# Mutating a minibinder against a probable MutT protein

The target, from the probable mutator protein MutT of Rhodopirellula: MKPSVLSPRSMSPATHTSTAVPLTSDLPKDVNQLADELTQQLLPSDSTPSTVQALPPWSLNRDFGCEMAPHLAYGRHRGPHRCSSRHAAVAVCLFRDPASGEWTIPLTRRPTTLRHHGGQICFPGGRIERGETPPRAALREFEEELGGSAHVHRCCGNLPRQYVYASDNLVTPIVFVIDPPNQDWQPDPGEVDEVIDFPIQAVLQQTPVATSRQLEADKACQIDMIQQTKSLRSATQPDTVAGQLTFAAPAFHHGSVHVWGATAIILGQLAQALHSI

The starting binder: MSLFGRKLTLEERLLAEQIFKELEEENIKAGITTDGKVKLFDKIIEKVAKRNGISVERLMDLVFSAVFEN

Here is the predicted structure of the unmutated complex.
């Protein structure tokens, strides 16, 4: 086993067997063609939200091979949620990076000073306001957080809704194909420490294809599960730790960047849709 | 703007702390060794929730809200 001691970015960790299959090289390079193919795989974004909606065939209620979902609160991502739960939308925006030629997804790092999810990597997004559609909410939050207008070529549709226990949100992920930014992102420092342009190839290389023939040649590719430890602070002595919880969460890696938890679940669902093109 | 978390009341934090200790006790009884860290298992969660007269959903909300609170 090669040690993963090199620079902050490790290309050959022990938990991921790299194959020479460049899955992103098979995606359309043309913006309209990718948007057309994605639209065929996703749920219509203009559907009235309901408690019952047919899932795409590639979803099959298998969160990265089913084994992980029943063991975590995240395994309840499809429901039931609390009646008091908030409704949120996140923007899953794909653009082709002109420098690398790779399809890329902007993600945000939360400021480490925030109370919840500090330092975690998330999609841009937030609460759906009264009278607002989920796509409008997702784009509004994208523009607020990343400091620029998204030039949307296509709203391609929705990934399955996710319930996020930690924030009590029912999250609708909306997939857009957009133009690359014409200037660097200008994130709001009160909400975003860093914008991370995450290449889709990193997601596709780390995601198993459920029943696809494409997976037959690349069965070594498995989604990593990382152990997370969170501390329970004492209610009466807040500077002390009353206990520690450990759990396994799905994760994607790119260099020193680790995307885990609900963001990783959404990325994995996107990868399944993309593998079905 | 980002997704907002839920803040627990003091009463809820105290309950979460009690539940966490009970989960730890059940881990130990089951022979689960995690370097002193509690793991969640469905049967143990169901047992502790029933003991406390709360739903599994309420238990999970309390535990996860408490550990994701800064």
């Amino acid at each position: 086993m090669k040690p993963s001691v090199l620079s902050p970015r490790s290309m050959s960790p022990a938990t991921h067997t790299s194959t020479a299959v460049p899955l992103t090289s098979d995606l359309p390079k043309d913006v309209n063609q990718l948007a057309d193919e994605l639209t065929q795989q996703l749920l219509p974004s203009d559907s009235t939200p309901s408690t019952v909606q047919a899932l795409p065939p590639w979803s099959l209620n298998r969160d990265f091979g089913c084994e992980m979902a029943p063991h975590l609160a995240y395994g309840r991502h499809r429901g039931p949620h609390r009646c008091s739960s908030r409704h949120a939308a996140v923007a899953v925006c794909l653009f082709r990076d002109p420098a690398s030629g790779e399809w890329t997804i902007p993600l945000t790092r939360r400021p480490t000073t925030l109370r919840h999810h500090g330092g975690q990597i998330c999609f841009p997004g937030g609460r759906i306001e009264r009278g607002e559609t989920p796509p409008r909410a997702a784009l509004r939050e994208f523009e607020e957080e990343l400091g620029g207008s998204a030039h949307v070529h296509r709203c391609c549709g929705n990934l399955p809704r996710q319930y996020v226990y930690a924030s009590d949100n029912l999250v609708t992920p909306i997939v857009f194909v957009i133009d690359p930014p014409n200037q660097d992102w200008q994130p709001d420092p009160g909400e975003v420490d860093e914008v991370i342009d995450f290449p889709i190839q990193a997601v596709l290389q780390q995601t198993p294809v459920a029943t696809s023939r494409q997976l037959e040649a690349d069965k070594a590719c498995q989604i990593d599960m990382i152990q997370q430890t969170k501390s329970l602070r004492s209610a009466t002595q807040p500077d002390t730790v009353a206990g520690q919880l450990t759990f396994a969460a799905p994760a994607f890696h790119h260099g020193s960047v680790h995307v885990w938890g609900a963001t990783a679940i959404i990325l994995g669902q996107l990868a399944q849709a993309l593998h079905s093109i | 703007m980002s997704l907002f978390g839920r803040k627990l009341t003091l009463e809820e934090r105290l309950l979460a702390e009690q539940i966490f200790k009970e989960l730890e006790e059940e881990n130990i009884k089951a022979g689960i060794t995690t370097d002193g860290k509690v793991k969640l298992f469905d049967k143990i969660i169901e047992k502790v929730a029933k003991r406390n007269g709360i739903s599994v959903e309420r238990l999970m909300d309390l535990v996860f809200s408490a550990v994701f609170e800064n």

Residues numbered up to 70 here are the binder's; higher numbers are the target's. The site spans strand residues Thr229–Arg233 and Ala242–Phe247, plus loops carrying Arg82 and Tyr165. All structures and binding effects are computed, with none measured.

## Step 1

Loop residues Leu3 and Phe4 graze target Asn169 and Ser167, respectively. Does p.Leu3Glu + p.Phe4Ile improve predicted binding?

Result: Yes, and this becomes the best design so far. Both new residues only brush Arg86, Ala166 and Ser167, but the binder shifts, bringing Phe64 against Phe247 and Val67 against Ser231. That packing may explain the gain.

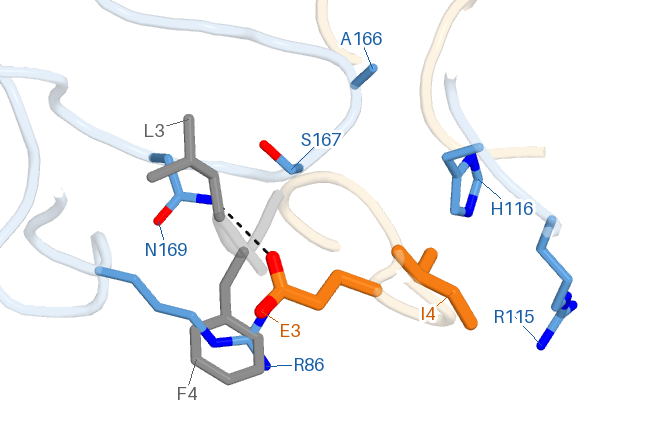
p.Leu3Glu + p.Phe4Ile near Arg86 and Ser167, with old side chains gray, new ones orange and target residues blue. Dashes in these pictures mark polar contacts in a single prediction; the discussion ignores those that don't recur across predictions.

## Step 2

In helix 3, Phe64 and Phe68 contact target Tyr165 and Phe247, and Ala66 grazes Leu232; loop residue Lys39 brushes Thr246. What happens to predicted binding with p.Lys39Met + p.Phe64Tyr + p.Ala66Met + p.Phe68Leu?

Result: It decreases sharply. The methionines gain packing, but the binder moves, and neither Tyr64 nor Leu68 reaches Phe247. Disrupting the aromatic cluster probably costs more than methionine supplies.

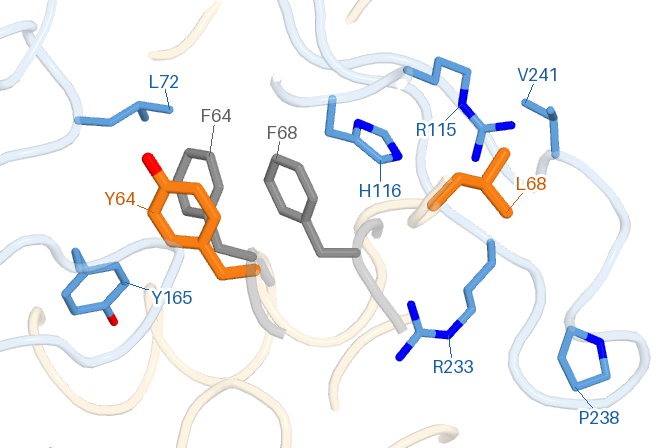
p.Phe64Tyr + p.Phe68Leu with target Leu72, Tyr165 and Arg233.

## Step 3

In helix 1, Leu10 grazes target Ala235, while Phe20 rests on Leu232 and Gly243–Leu245. Does p.Leu10Tyr + p.Phe20His compromise predicted binding?

Result: No, it roughly matches the best design so far, which stays. Tyr10 packs against Ala235. His20 loses Leu245 but hydrogen-bonds to Gln244's backbone, perhaps an even trade.

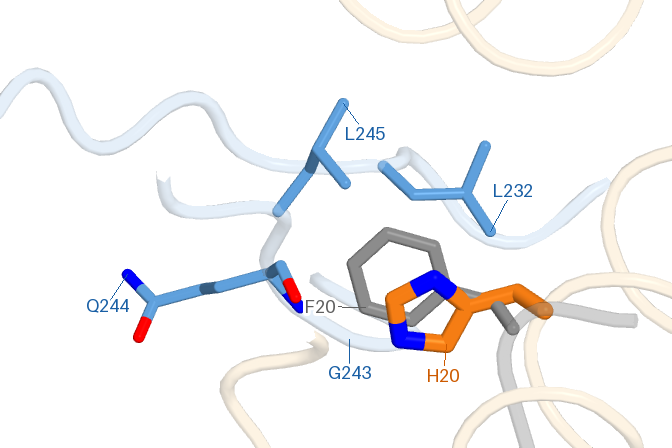
p.Phe20His beside target Leu232 and Gly243–Leu245.

## Step 4

Phe20 still lies on those strands, while loop residue Ile32 has no lasting target contact. Is p.Phe20His + p.Ile32Leu predicted to bind better?

Result: No, far worse. His20 makes its hydrogen bond, but Lys37 loses Thr229 and Thr246, and Leu40 loses Leu245. Since histidine was tolerated before, Leu32 may be unsettling the binder's loop.

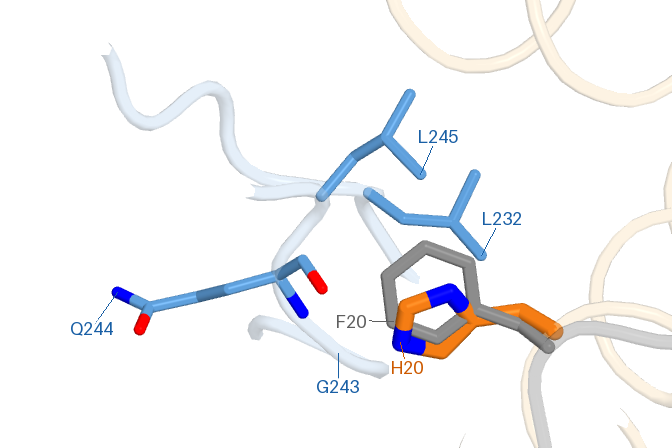
p.Phe20His with target Leu232, Gln244 and Leu245.

## Step 5

Leu10 grazes Ala235 and Phe20 covers the strands; Phe41 (loop) and Ile45 (helix 2) make no regular target contact. What does p.Leu10Tyr + p.Phe20His + p.Phe41Asp + p.Ile45Val do to predicted binding?

Result: Binding increases, and all four mutations carry forward. His20 now combines its hydrogen bond with Leu245 packing, while Tyr10 touches the target only lightly. Comparison with step 3 points to Asp41, Val45 or both, presumably acting indirectly, since neither engages the target.

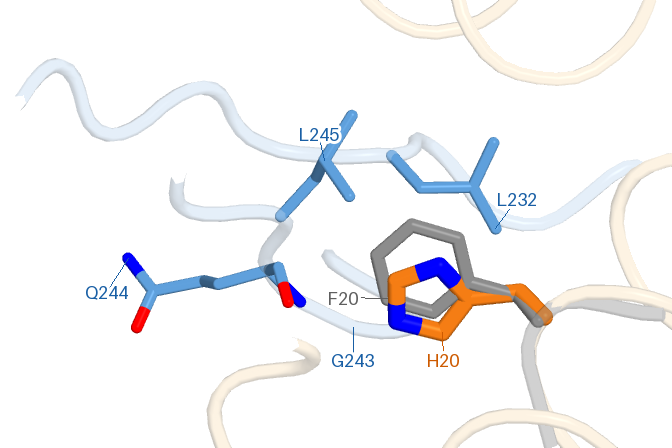
p.Phe20His against target Leu232 and Gly243–Leu245.

## Step 6

Ile4's backbone bonds to target Arg86, Ala16 grazes Leu232, loop residue Lys37 contacts Thr229 and Gln244, and Phe64 contacts Tyr165, Leu245 and Phe247. Does p.Ile4Tyr + p.Ala16Met + p.Lys37Leu + p.Phe64Gly compromise predicted binding?

Result: Yes, severely. The binder shifts, with Tyr4 on Tyr165, Met16 disengaged and Leu37 over by Arg78, Arg161 and Leu170. Glycine, which has no side chain and destabilizes helices, is a plausible culprit.

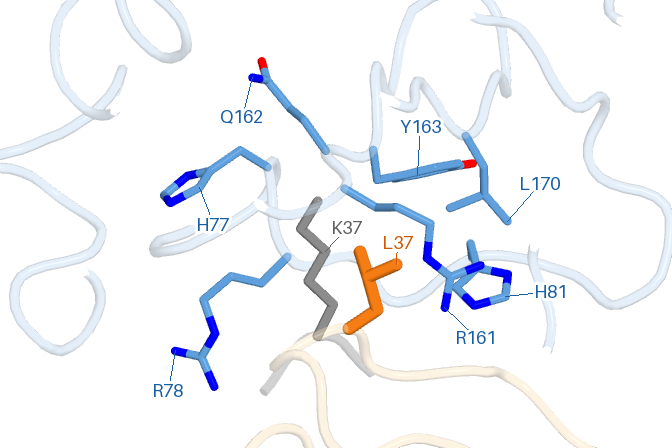
p.Lys37Leu near target Arg78, Arg161 and Leu170.

## Step 7

Ile4 bonds to target Arg86, and Asp42 in helix 2 skims His71. Does p.Ile4Met + p.Asp42Gly improve predicted binding?

Result: No, it is about the same, so neither mutation is kept. Met4 loses the Arg86 bond while Gly42's backbone gains one to Tyr74, possibly compensating.

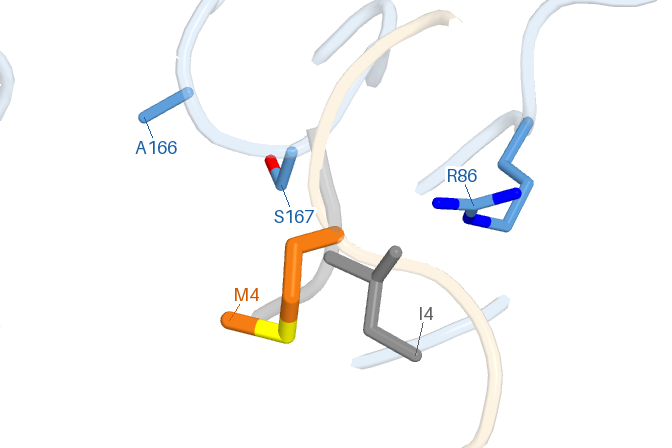
p.Ile4Met near target Arg86, Ala166 and Ser167.

## Step 8

Glu22 in helix 1 has no stable target contact, and Lys39 grazes Thr246. What happens to predicted binding with p.Glu22Gln + p.Lys39Glu?

Result: It stays put, as does the best design so far. Gln22 remains uninvolved, Glu39 brushes Gln227 and Thr246, and Lys37 loses Thr229. These peripheral charges seem to matter little.

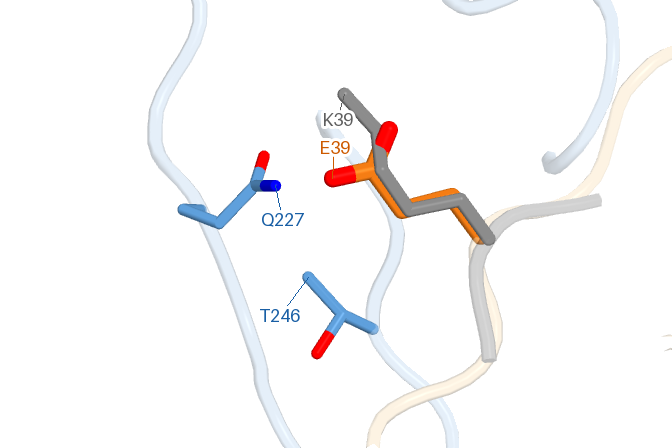
p.Lys39Glu beside target Gln227 and Thr246.

## Step 9

Terminal Met1 grazes target Arg110, and loop residue Leu40 sits against Leu245. Does p.Met1Asn + p.Leu40Val compromise predicted binding?

Result: Yes, it does. Asn1 has no lasting contact, and Val40 scarcely reaches Leu245. Valine may be too short for this hydrophobic contact.

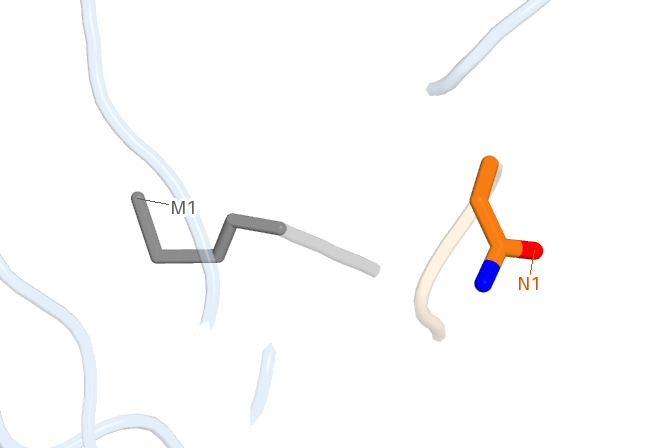
p.Met1Asn, with no target residue near enough to draw.

## Step 10

Ile4 holds its backbone bond to target Arg86, while Tyr10 skims Ala235 and Thr236. Is p.Ile4Lys + p.Tyr10Arg predicted to bind better?

Result: Yes, better, and both mutations carry forward. Lys4 keeps the bond, Arg10 disengages, and Glu3 gains packing on Ser167. Charged residues may suit these loosely packed positions, though the contacts explain little.

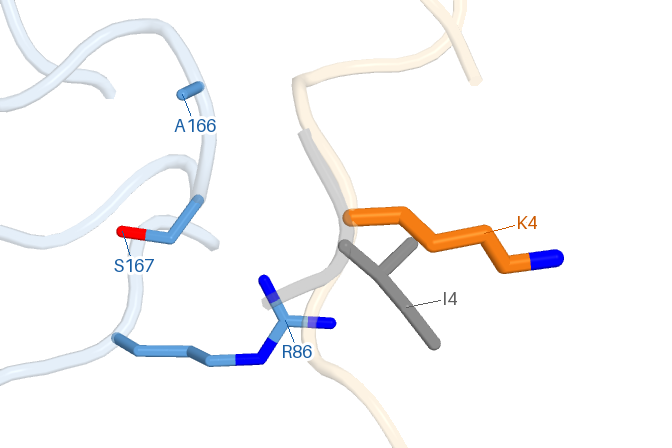
p.Ile4Lys near target Arg86, Ala166 and Ser167.

## Step 11

Loop residue Gly5 pairs backbones with target Ala166, Lys37 contacts Gln244, and terminal Asn70 contacts Arg233. Phe68 nestles among Tyr165, Ala166, Lys230 and Phe247. How does predicted binding respond to p.Gly5Thr + p.Lys37Ser + p.Phe68Trp + p.Asn70Gln?

Result: It falls steeply. All four positions lose their firm contacts, and the Glu3–Asn169 and Lys4–Arg86 hydrogen bonds disappear. Tryptophan may be too bulky, and the loop may need glycine's flexibility.

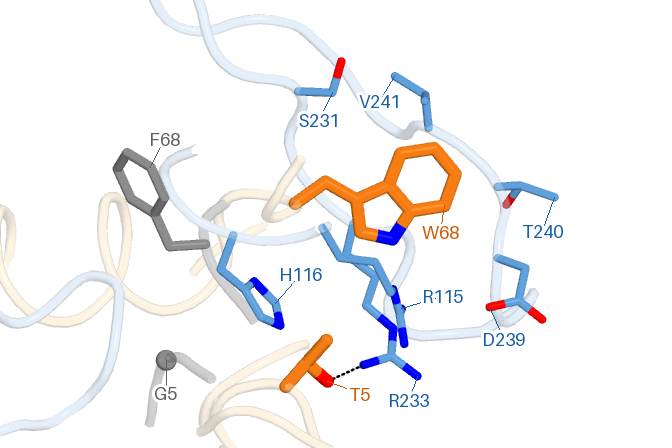
p.Phe68Trp + p.Gly5Thr with target His116, Ser231 and Arg233.

## Step 12

Leu14 contacts target Ala235, and His20 bonds to Gln244. In helix 3, Arg58 lies near like-charged Arg82, with which Asp61 forms a salt bridge. Does p.Leu14Met + p.His20Asn + p.Arg58Asp + p.Asp61Val compromise predicted binding?

Result: Yes, badly, and the binder cannot be placed reliably. Removing the salt bridge and the histidine ring could outweigh any relief of charge repulsion.

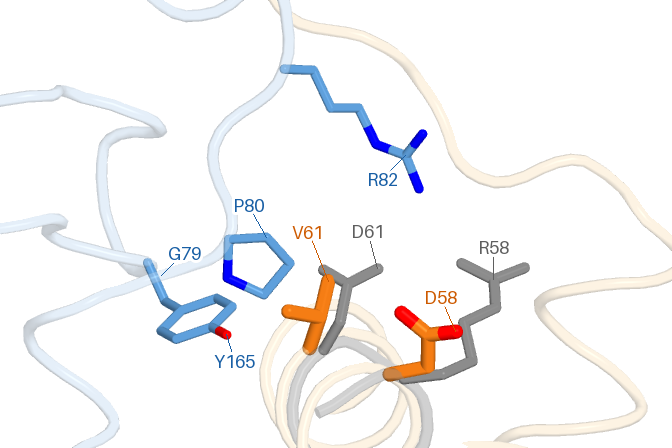
p.Asp61Val + p.Arg58Asp laid onto the earlier pose, near target Pro80 and Arg82.

## Step 13

Loop residue Arg6 contacts target Arg82 and Asp168, Ala66 grazes Leu232, Val67 covers Lys230–Leu232 and Leu245, and Phe68 contacts Tyr165 and Phe247. Does p.Arg6Asp + p.Ala66Val + p.Val67Asn + p.Phe68Tyr improve predicted binding?

Result: No, it is far worse. The binder shifts: Val66 reaches Ala166, Tyr68 moves to Leu232 and Arg233, and Asp6 and Asn67 hardly touch the target. Added polarity at 67 and 68 probably suits the hydrophobic patch poorly.

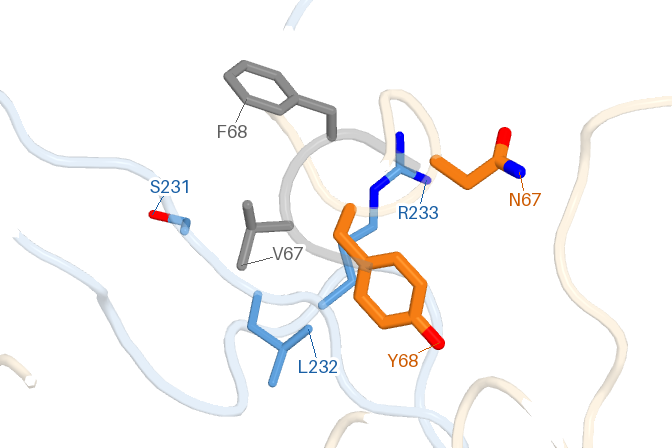
p.Phe68Tyr + p.Val67Asn beside target Ser231–Arg233.

## Step 14

Leu14 and Leu40 rest on target Ala235 and Leu245, while Ala16 and Met60 (helix 3) graze Leu232 and Tyr165, respectively. What happens to predicted binding with p.Leu14Val + p.Ala16Leu + p.Leu40Ala + p.Met60Arg?

Result: It drops sharply, leaving no trustworthy placement. Shortening Leu40 may hurt, as step 9 suggests, and Arg60 adds positive charge to an arginine-rich site.

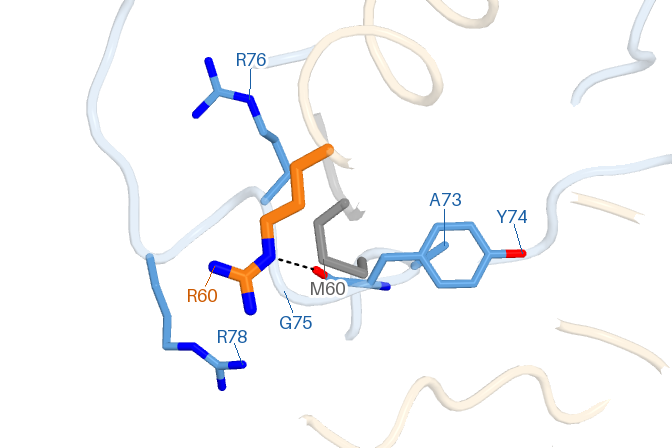
p.Met60Arg near target Tyr74, Arg76 and Arg78.

## Step 15

Glu46 in helix 2 has no regular target contact; Val67 covers Lys230–Leu232 and Leu245. Does p.Glu46Phe + p.Val67Gln compromise predicted binding?

Result: Yes, greatly. Phe46 finds no partner, and the binder shifts. Gln67 hydrogen-bonds to Ser231's backbone but loses both leucines, suggesting again that this position needs a nonpolar side chain.

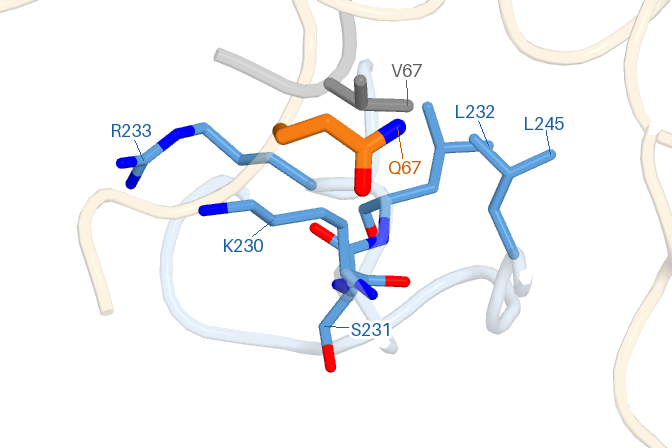
p.Val67Gln with target Lys230–Arg233 and Leu245.

## What this target wants

The best design overall comes from step 10 and is predicted to bind far better than the start, with a confidently modelled interface.

Its sequence: MSEKGRKLTREERLLAEQIHKELEEENIKAGITTDGKVKLDDKIVEKVAKRNGISVERLMDLVFSAVFEN

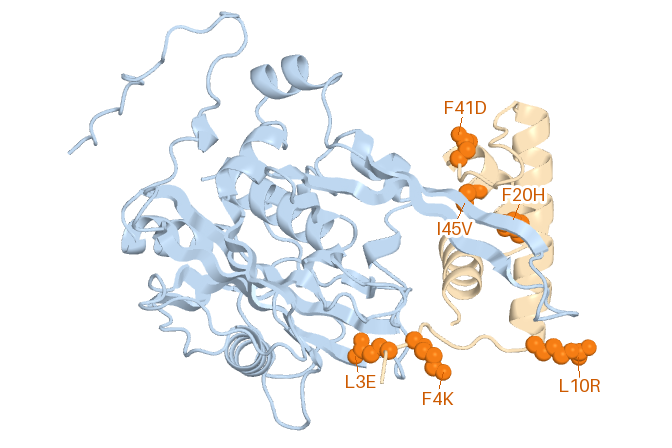
The final complex, target pale blue and binder pale orange, with side chains that differ from the start as orange spheres.

The predictions favor a hydrophobic center: Phe64 and Phe68 against target Tyr165 and Phe247, Val67 against Leu232 and Leu245, and a full-length leucine at 40. Alongside, His20 both packs and hydrogen-bonds, while Val38 pairs backbones with Gln244 and Thr246.

Around that center, they favor acidic side chains facing target arginines, with Glu3 at Arg127 and Glu12 and Asp61 at Arg82. Lys4 and Gly5 hold Arg86 and Ala166 through their backbones.

The predictions argue against polar residues at 67, shorter ones at 40, and replacing either phenylalanine, although each was tried only alongside other mutations. Positions without target contacts, such as 32, 41 and 45, also deserve care, since they appear able to move predicted binding either way.